Engineer: The binder covers a helix, a strand and the neighbouring loops on a 4,5-dioxygenase from Bdellovibrionota.

The target sequence is: MIFSSYHFHLYFSSHQMEIANALAAQIAEEFQLQVGRVWDRPVGPHPINSCQITVPYEKFESLASWLLVHRQGLDIFIHPEGEDDLVDHRDHIMWIGRSYDLKLDIFKK

The starting minibinder is: MTEEERERRAAEAILEALEAMAKNNLRLIRDPEIRERYAERMARVLERARGMDAEALRRTFMSEARAFMAMMDELEREGGEERPR

The two are predicted to dock like this:
């Protein structure tokens, strides 16, 4: 299955806030991508601080490859924008760095 | 920083990410037989990866990431069906 768009979420601890802000800004400028708010608390399914980047499939590989070297200790959660939020966050996922247990109950009825 | 040092740092970073990806992906596979086959596959990949330069490591990471995502997509489609005979 091929998805047209993905979310990359930069995951970070509070002491990494300055790095997270700088990295998010660099990604927005260098890749011309939509970068969301840098959250200093858990929101939605995300168990720690995070920042969402919306990535069209054409830029998936270039951003992922770049982050392998430039993430500076942040961890990256990647999932598609498919038809089912639970499936997207449970089954079609990729991590760069450490993984985390998501708050998936928000997607269950 | 020299180009040789930059290359070495990139290779180390990508190898670390590949090791982490293997561990992360194992946690996502619920079927123990499939999980064991995946562990064996990734052990071989990681053994070979120790000799690769950064460009080869990057290609390996992306190839293995795509392969895992395809495997999980296939498992999702089959998860609502009976086991093969």
């Amino acid at each position: 299955m091929i998805f047209s768009s993905y979310h990359f979420h930069l995951y970070f601890s509070s002491h990494q806030m300055e790095i997270a802000n700088a990295l998010a800004a660099q990604i927005a400028e260098e890749f011309q991508l939509q970068v969301g708010r840098v959250w200093d608390r858990p929101v939605g399914p995300h168990p720690i601080n995070s920042c969402q980047i919306t990535v069209p499939y054409e830029k998936f590989e270039s951003l992922a490859s770049w982050l392998l070297v430039h993430r500076q200790g942040l961890d990256i959660f990647i999932h598609p924008e498919g038809e089912d939020d639970l499936v997207d966050h449970r089954d079609h996922i990729m991590w760069i760095g450490r993984s985390y247990d998501l708050k998936l109950d928000i997607f269950k009825k | 920083m020299t180009e040789e040092e930059r290359e070495r740092r990139a290779a180390e970073a990508i190898l670390e990410a590949l090791e982490a990806m293997a561990k992360n992906n194992l946690r996502l596979i619920r079927d123990p037989e499939i999980r064991e086959r995946y562990a064996e596959r990734m052990a071989r990949v990681l053994e070979r990866a120790r000799g690769m330069d950064a460009e080869a490591l990057r290609r390996t990471f992306m190839s293995e990431a795509r392969a895992f995502m395809a495997m999980m997509d296939e498992l999702e489609r089959e998860g609502g069906e009976e086991r093969p005979r």

How do they meet?

Analyst: The binder's first and third helices lie across a hydrophobic patch formed by target Leu68, Val69, Met94 and Ile96, with polar and charged residues around it. The structures and binding outcomes here are all computed predictions, with no experimental measurement behind them. Each mutant is compared with the current lead, initially the starting design.

Engineer: Binder Arg30→Lys: keep or toss, binding-wise?

Analyst: Either; predicted binding is about the same. This loop arginine sits near the like charge of target Arg90, while lysine makes no lasting contact. Easing that apparent repulsion brings no clear benefit, so Arg30 stays.

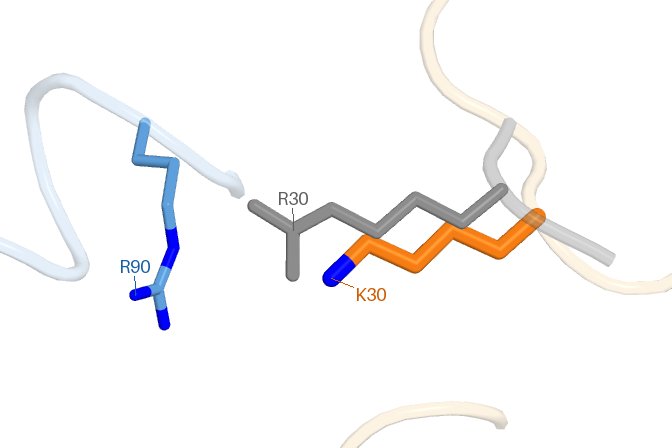
Binder Arg30→Lys beside target Arg90, with the old side chain in gray, the new one in orange and target residues in blue. The close-ups each come from a single predicted structure, whose polar contacts are dashed; the text counts only contacts that most of the models share.

Engineer: Is Ala10→Asn a favourable change for binding?

Analyst: Yes, it is predicted to be favourable. On the first helix, alanine only grazes target Val69, whereas the longer asparagine rests against it. The gain probably comes from added surface contact, as no hydrogen bond to the target appears. This mutant becomes the current lead.

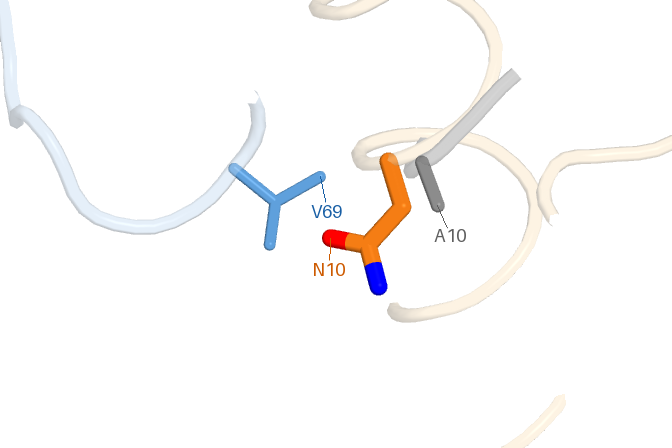
Binder Ala10→Asn beside target Val69.

Engineer: Do Ala13→Ser and Met72→Arg together leave binding unchanged?

Analyst: No, predicted binding goes up. On the first helix, Ala13 hardly reaches target Leu68, but serine hydrogen-bonds to its backbone. On the third, Met72 has no stable contact, while arginine hydrogen-bonds to the backbones of target Asp91 and Ile93 and leans on His92. A like-charge approach between binder Glu76 and target Asp91 also disappears. Both new side chains are donors suited to exposed backbone carbonyls, so neither can take sole credit. Both join Asn10 in the current lead.

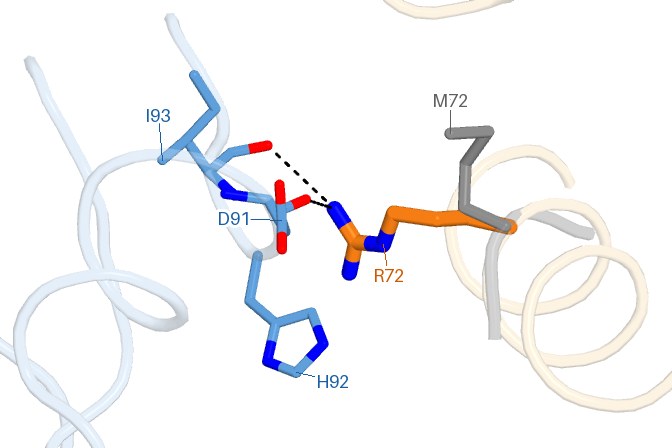
Binder Met72→Arg with target Asp91, His92 and Ile93.

Engineer: What is the net effect of Arg27→Lys with Glu82→Pro?

Analyst: Essentially no net effect on computed binding. Arg27, on the first helix, hydrogen-bonds to target Ser99 and forms a salt bridge with Asp101. Lysine keeps the hydrogen bond but loses the bridge, which suggests the bridge is dispensable. Position 82, in the binder's tail, has no persistent target contact either way. Neither mutation is carried forward.

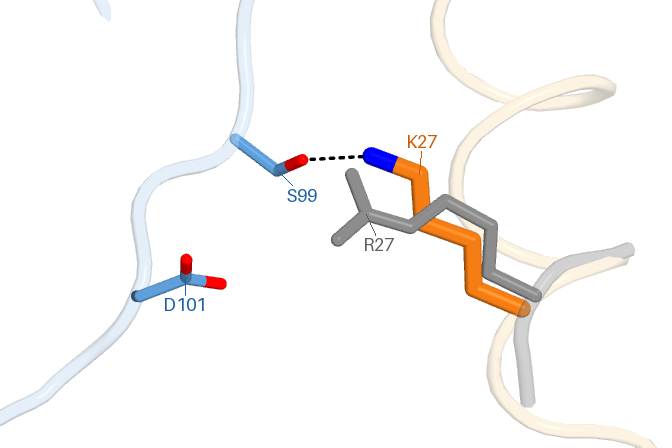
Binder Arg27→Lys with target Ser99 and Asp101.

Engineer: Met62→His: keep or toss?

Analyst: Toss; predicted binding worsens sharply. Methionine on the third helix lies against target Glu61 and Ala64. Histidine does too, and adds a hydrogen bond to Ser65. Elsewhere, binder Arg72 gains contact with target Asp91, but binder Glu76 again approaches that acid. These contacts don't readily explain so large a loss; perhaps a rigid polar ring fits less well than flexible methionine.

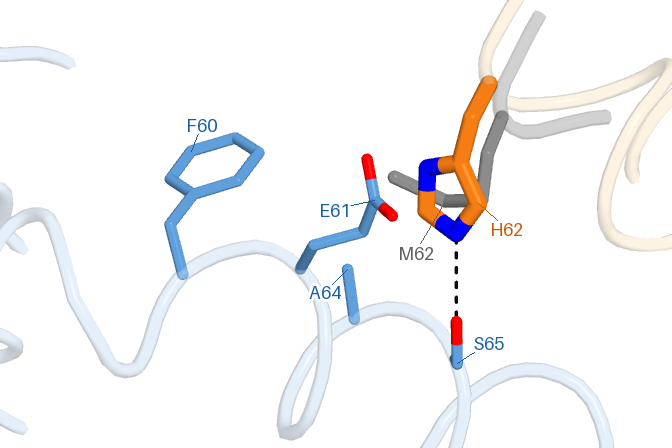
Binder Met62→His with target Phe60, Glu61, Ala64 and Ser65.

Engineer: Would you call Phe61→Tyr favourable?

Analyst: Neutral, neither favourable nor harmful in the predictions. This third-helix phenylalanine nestles among target Leu68, Met94 and Ile96. Tyrosine retains Leu68 and Met94 and hydrogen-bonds to the backbone of Trp95, but the Ile96 contact goes, as does that between binder Ala65 and target Met94. The new bond may simply offset the lost packing. Phe61 stays.

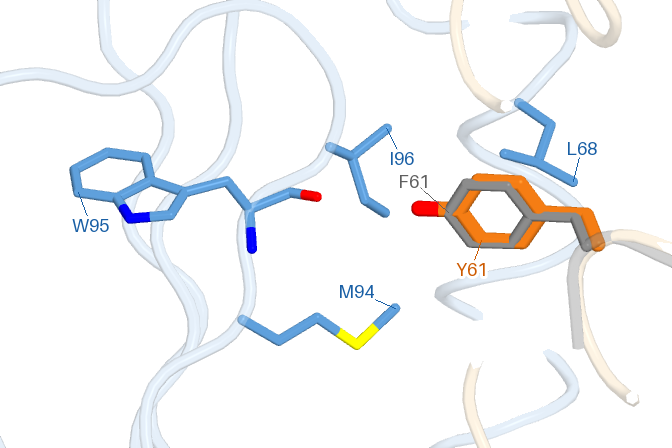
Binder Phe61→Tyr with target Leu68, Met94, Trp95 and Ile96.

Engineer: Is binding unchanged by Arg72→Tyr with Asp73→Met?

Analyst: No, modelled binding goes down a long way. Tyrosine rests on target Asp91, giving up arginine's backbone hydrogen bonds and its contact with His92. Next door, methionine still touches target Met1 but cannot replace aspartate's hydrogen bond to that backbone. Binder Glu76 also nears target Asp91. Losing polar anchors probably hurts, though the blame can't be divided between the mutations.

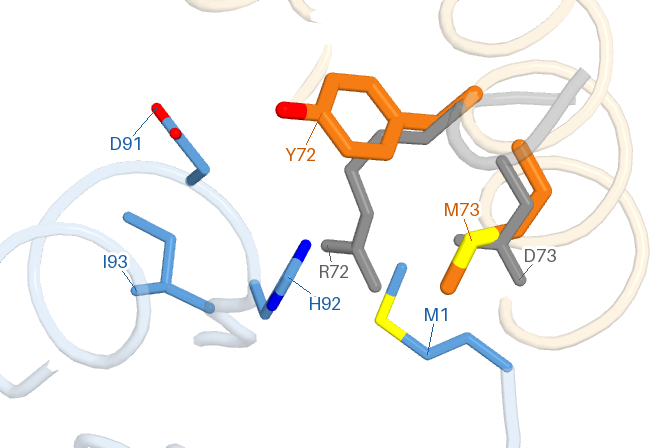
Binder Arg72→Tyr and Asp73→Met with target Met1, Asp91, His92 and Ile93.

Engineer: What is the net effect of giving the current lead Leu28→Ile?

Analyst: A net loss in predicted binding. Both residues meet target Ile93 from the first helix, so the contacts don't explain it. Isoleucine branches closer to the backbone, which may suit the helix or the local fit less well.

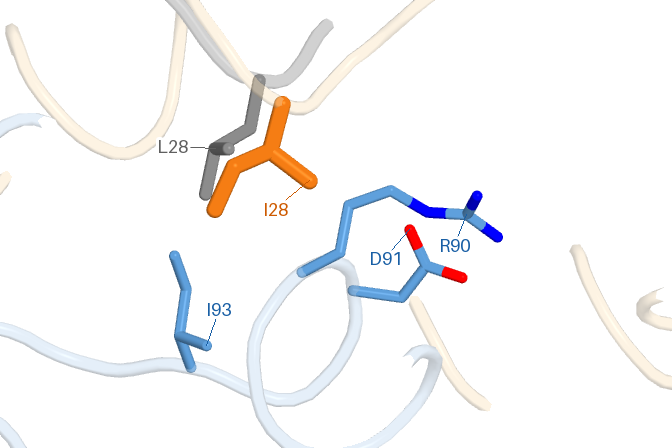
Binder Leu28→Ile with target Arg90, Asp91 and Ile93.

Engineer: Asn24→His with Arg72→Ala: keep or toss?

Analyst: Toss; binding is expected to be much worse. Asn24, on the first helix, lies against target Trp95 and hydrogen-bonds to Ser99 and the backbone of Gly97. Histidine preserves all this and presses closer to Ser99, although binder Ala20 loses touch with target Gly97. Ala72 merely brushes target Asp91, with arginine's hydrogen bonds gone. That makes position 72 the likelier cause, but histidine may contribute.

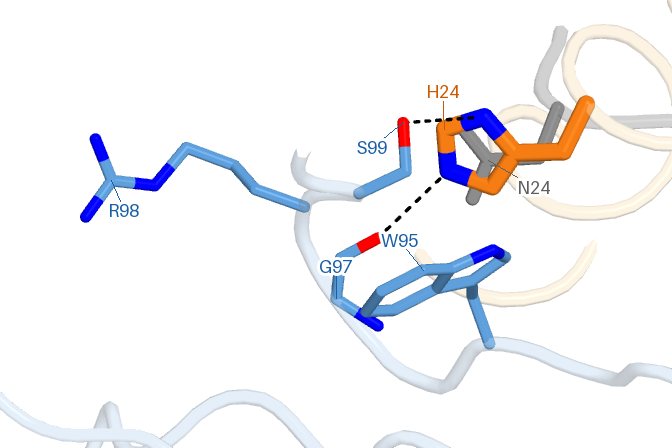
Binder Asn24→His with target Trp95, Gly97, Arg98 and Ser99.

Engineer: Is Asn24→Gly a favourable change?

Analyst: No, it is computed to be unfavourable. Glycine loses the hydrogen bonds and the Trp95 contact, leaving only a glancing touch on target Ser99. Binder Leu28, Arg72 and Asp73 also lose packing against target Ile93, His92 and Met1, respectively. Arg72 gains a salt bridge with target Asp91, while binder Glu76 moves near that same acid. Asparagine therefore seems to help seat the wider interface.

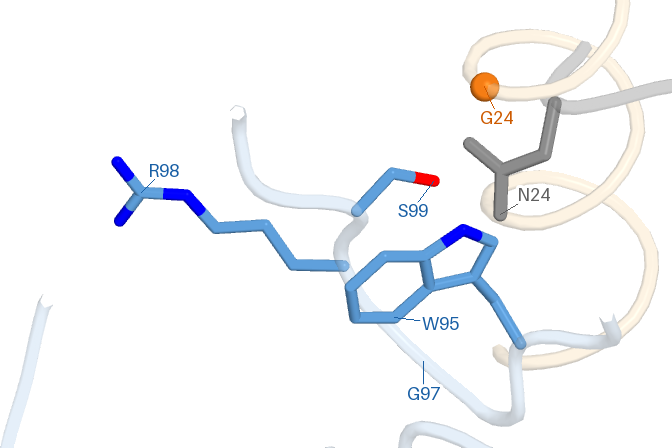
Binder Asn24→Gly with target Trp95, Gly97, Arg98 and Ser99.

Engineer: Does Arg27→Tyr leave binding unchanged?

Analyst: No, predicted binding goes down. Tyrosine holds neither target Ser99 nor Asp101, and binder Asp73 stops nestling against target Met1. Since the lysine mutant fares about as well as the current lead, this site seems to need a long, flexible, positive side chain that reaches Ser99.

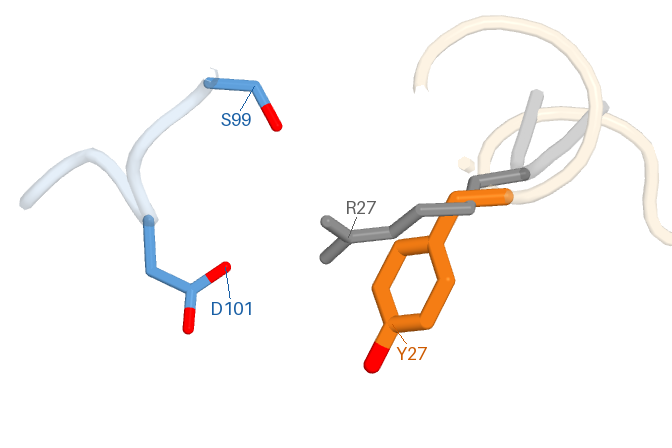
Binder Arg27→Tyr with target Ser99 and Asp101.

Engineer: What is the net effect of Arg27→Thr plus Arg72→Lys?

Analyst: A net loss in modelled binding. Threonine, probably too short, engages neither target Ser99 nor Asp101. Lys72 only skims target Asp91, and binder Glu76 again sits near that acid. Lysine keeps the charge without reproducing the backbone hydrogen bonds of arginine's broad guanidinium group. Either mutation, or both, could be responsible.

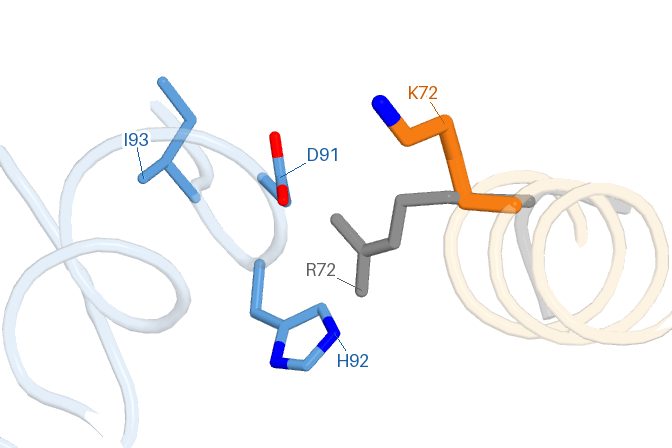
Binder Arg72→Lys with target Asp91, His92 and Ile93.

Engineer: Glu76→Asp: keep or toss?

Analyst: Toss; predicted binding worsens. In the current lead, this third-helix glutamate hydrogen-bonds to target His92. Aspartate has the same charge but is a methylene shorter and scarcely meets the histidine, so reach appears to matter.

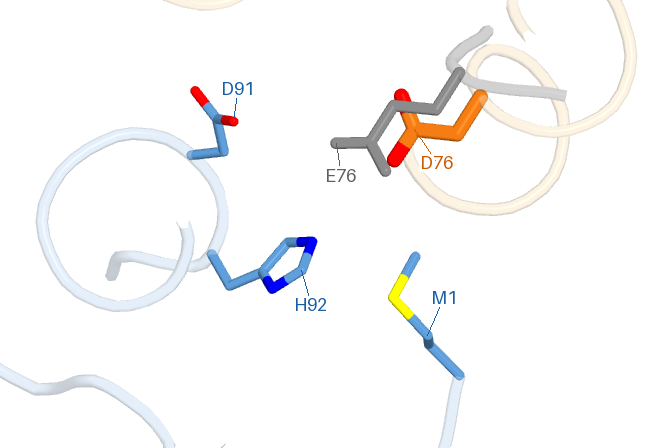
Binder Glu76→Asp with target Met1, Asp91 and His92.

Engineer: Does Ile14→Gln count as favourable?

Analyst: No, it is predicted to be strongly unfavourable. Isoleucine on the first helix sits against target Leu68 and Val69. With glutamine, the binder has no reliable predicted placement, so its new contacts can't be described. A polar amide is plausibly a poor partner for those greasy side chains.

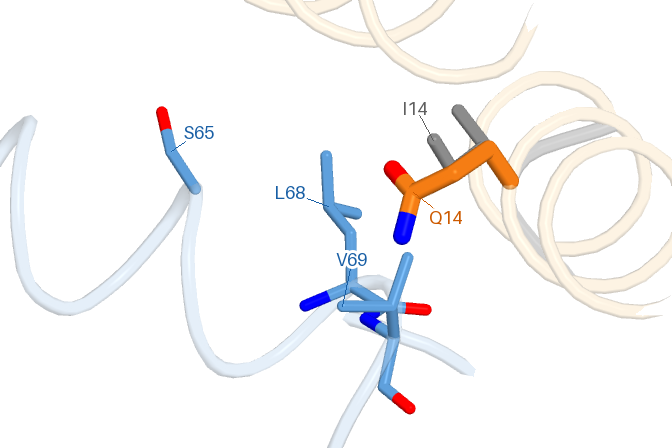
Binder Ile14→Gln, laid onto the earlier design's pose, with target Ser65, Leu68 and Val69.

Engineer: Do Asn24→Ile and Arg66→Met leave binding where it is?

Analyst: No, computed binding drops steeply. Isoleucine contacts target Trp95 and Ser99 but lacks asparagine's hydrogen bonds. On the third helix, Met66 trades arginine's salt bridge with target Glu61 for contact with Phe60.

The binder also shifts. Its Met62, Met69 and Arg72 gain contact with target Phe60, His92 and Asp91, respectively, while its Ala20, Phe61 and Arg72 lose Gly97, Met94 and His92. The added hydrophobic contact apparently can't replace the polar links, though neither mutation is isolated here.

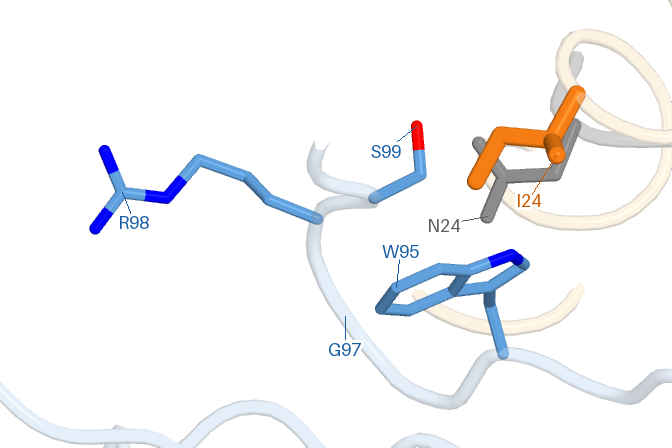
Binder Asn24→Ile with target Trp95, Gly97, Arg98 and Ser99.

Engineer: What is the net effect of Ala17→Gly?

Analyst: A large net loss in predicted binding. This first-helix alanine lightly touches target Leu68, Arg71 and Ile96. Glycine loses those contacts, and binder Arg72 and Glu76 both let go of target His92. Such light contacts hardly explain the size of the drop; removing the methyl may leave a gap or loosen the helix.

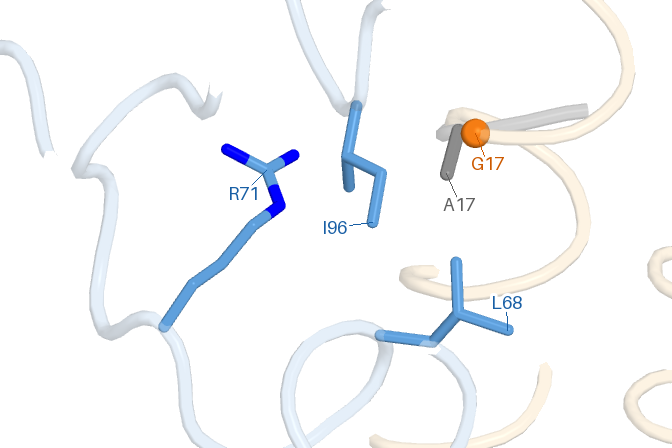
Binder Ala17→Gly with target Leu68, Arg71 and Ile96.

Engineer: Phe61→Leu: keep or toss?

Analyst: Toss; expected binding worsens greatly. Phenylalanine spans target Leu68, Met94 and Ile96, whereas the leucine mutant yields no trustworthy arrangement of the complex. With tyrosine tolerated, the likely requirement is a large aromatic ring rather than hydrophobicity alone.

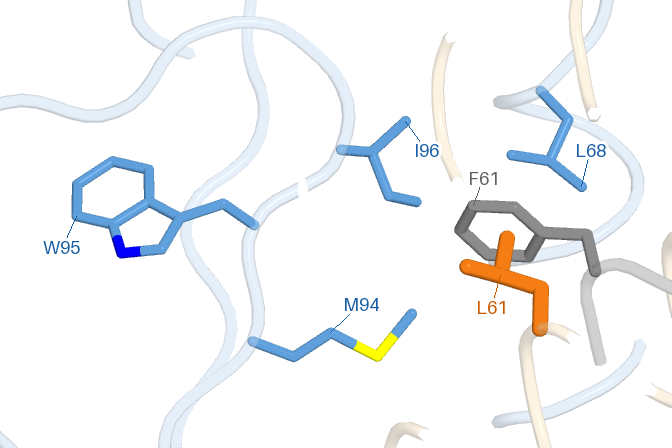
Binder Phe61→Leu with target Leu68, Met94, Trp95 and Ile96.

Engineer: Which design is best overall?

Analyst: The one carrying Ala10→Asn, Ala13→Ser and Met72→Arg. It is predicted to bind far better than the starting design, with a confidently modelled interface.

Its sequence is: MTEEERERRNAESILEALEAMAKNNLRLIRDPEIRERYAERMARVLERARGMDAEALRRTFMSEARAFMAMRDELEREGGEERPR

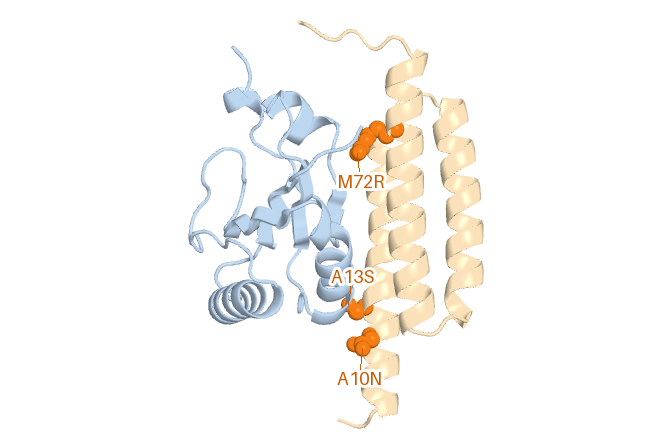
The whole final complex, with the target in pale blue, the binder in pale orange and side chains that differ from the start as orange spheres.

Engineer: So what does this target want from a binder?

Analyst: At the hydrophobic patch, the predictions favour binder Ile14 against target Leu68 and Val69, an aromatic ring at binder position 61, and alanine at 17. They also prefer binder Met62 to histidine and Leu28 to isoleucine, and reward Asn10's fuller contact with target Val69.

Around the patch, they favour hydrogen bonds with the right reach: binder Asn24 to target Gly97 and Ser99, arginine or lysine at binder position 27 to Ser99, and binder Glu76 to target His92. Binder Ser13 and Arg72, which bond to the target's backbone, are favoured as a pair. Binder Arg66 and Asp73 look worth retaining, though each is changed only alongside another mutation.

The predictions argue against glycine at binder positions 17 and 24, a polar amide at 14, leucine at 61, and shortening side chains that reach polar partners. Even an extra hydrogen bond or a relieved charge clash need not improve predicted binding.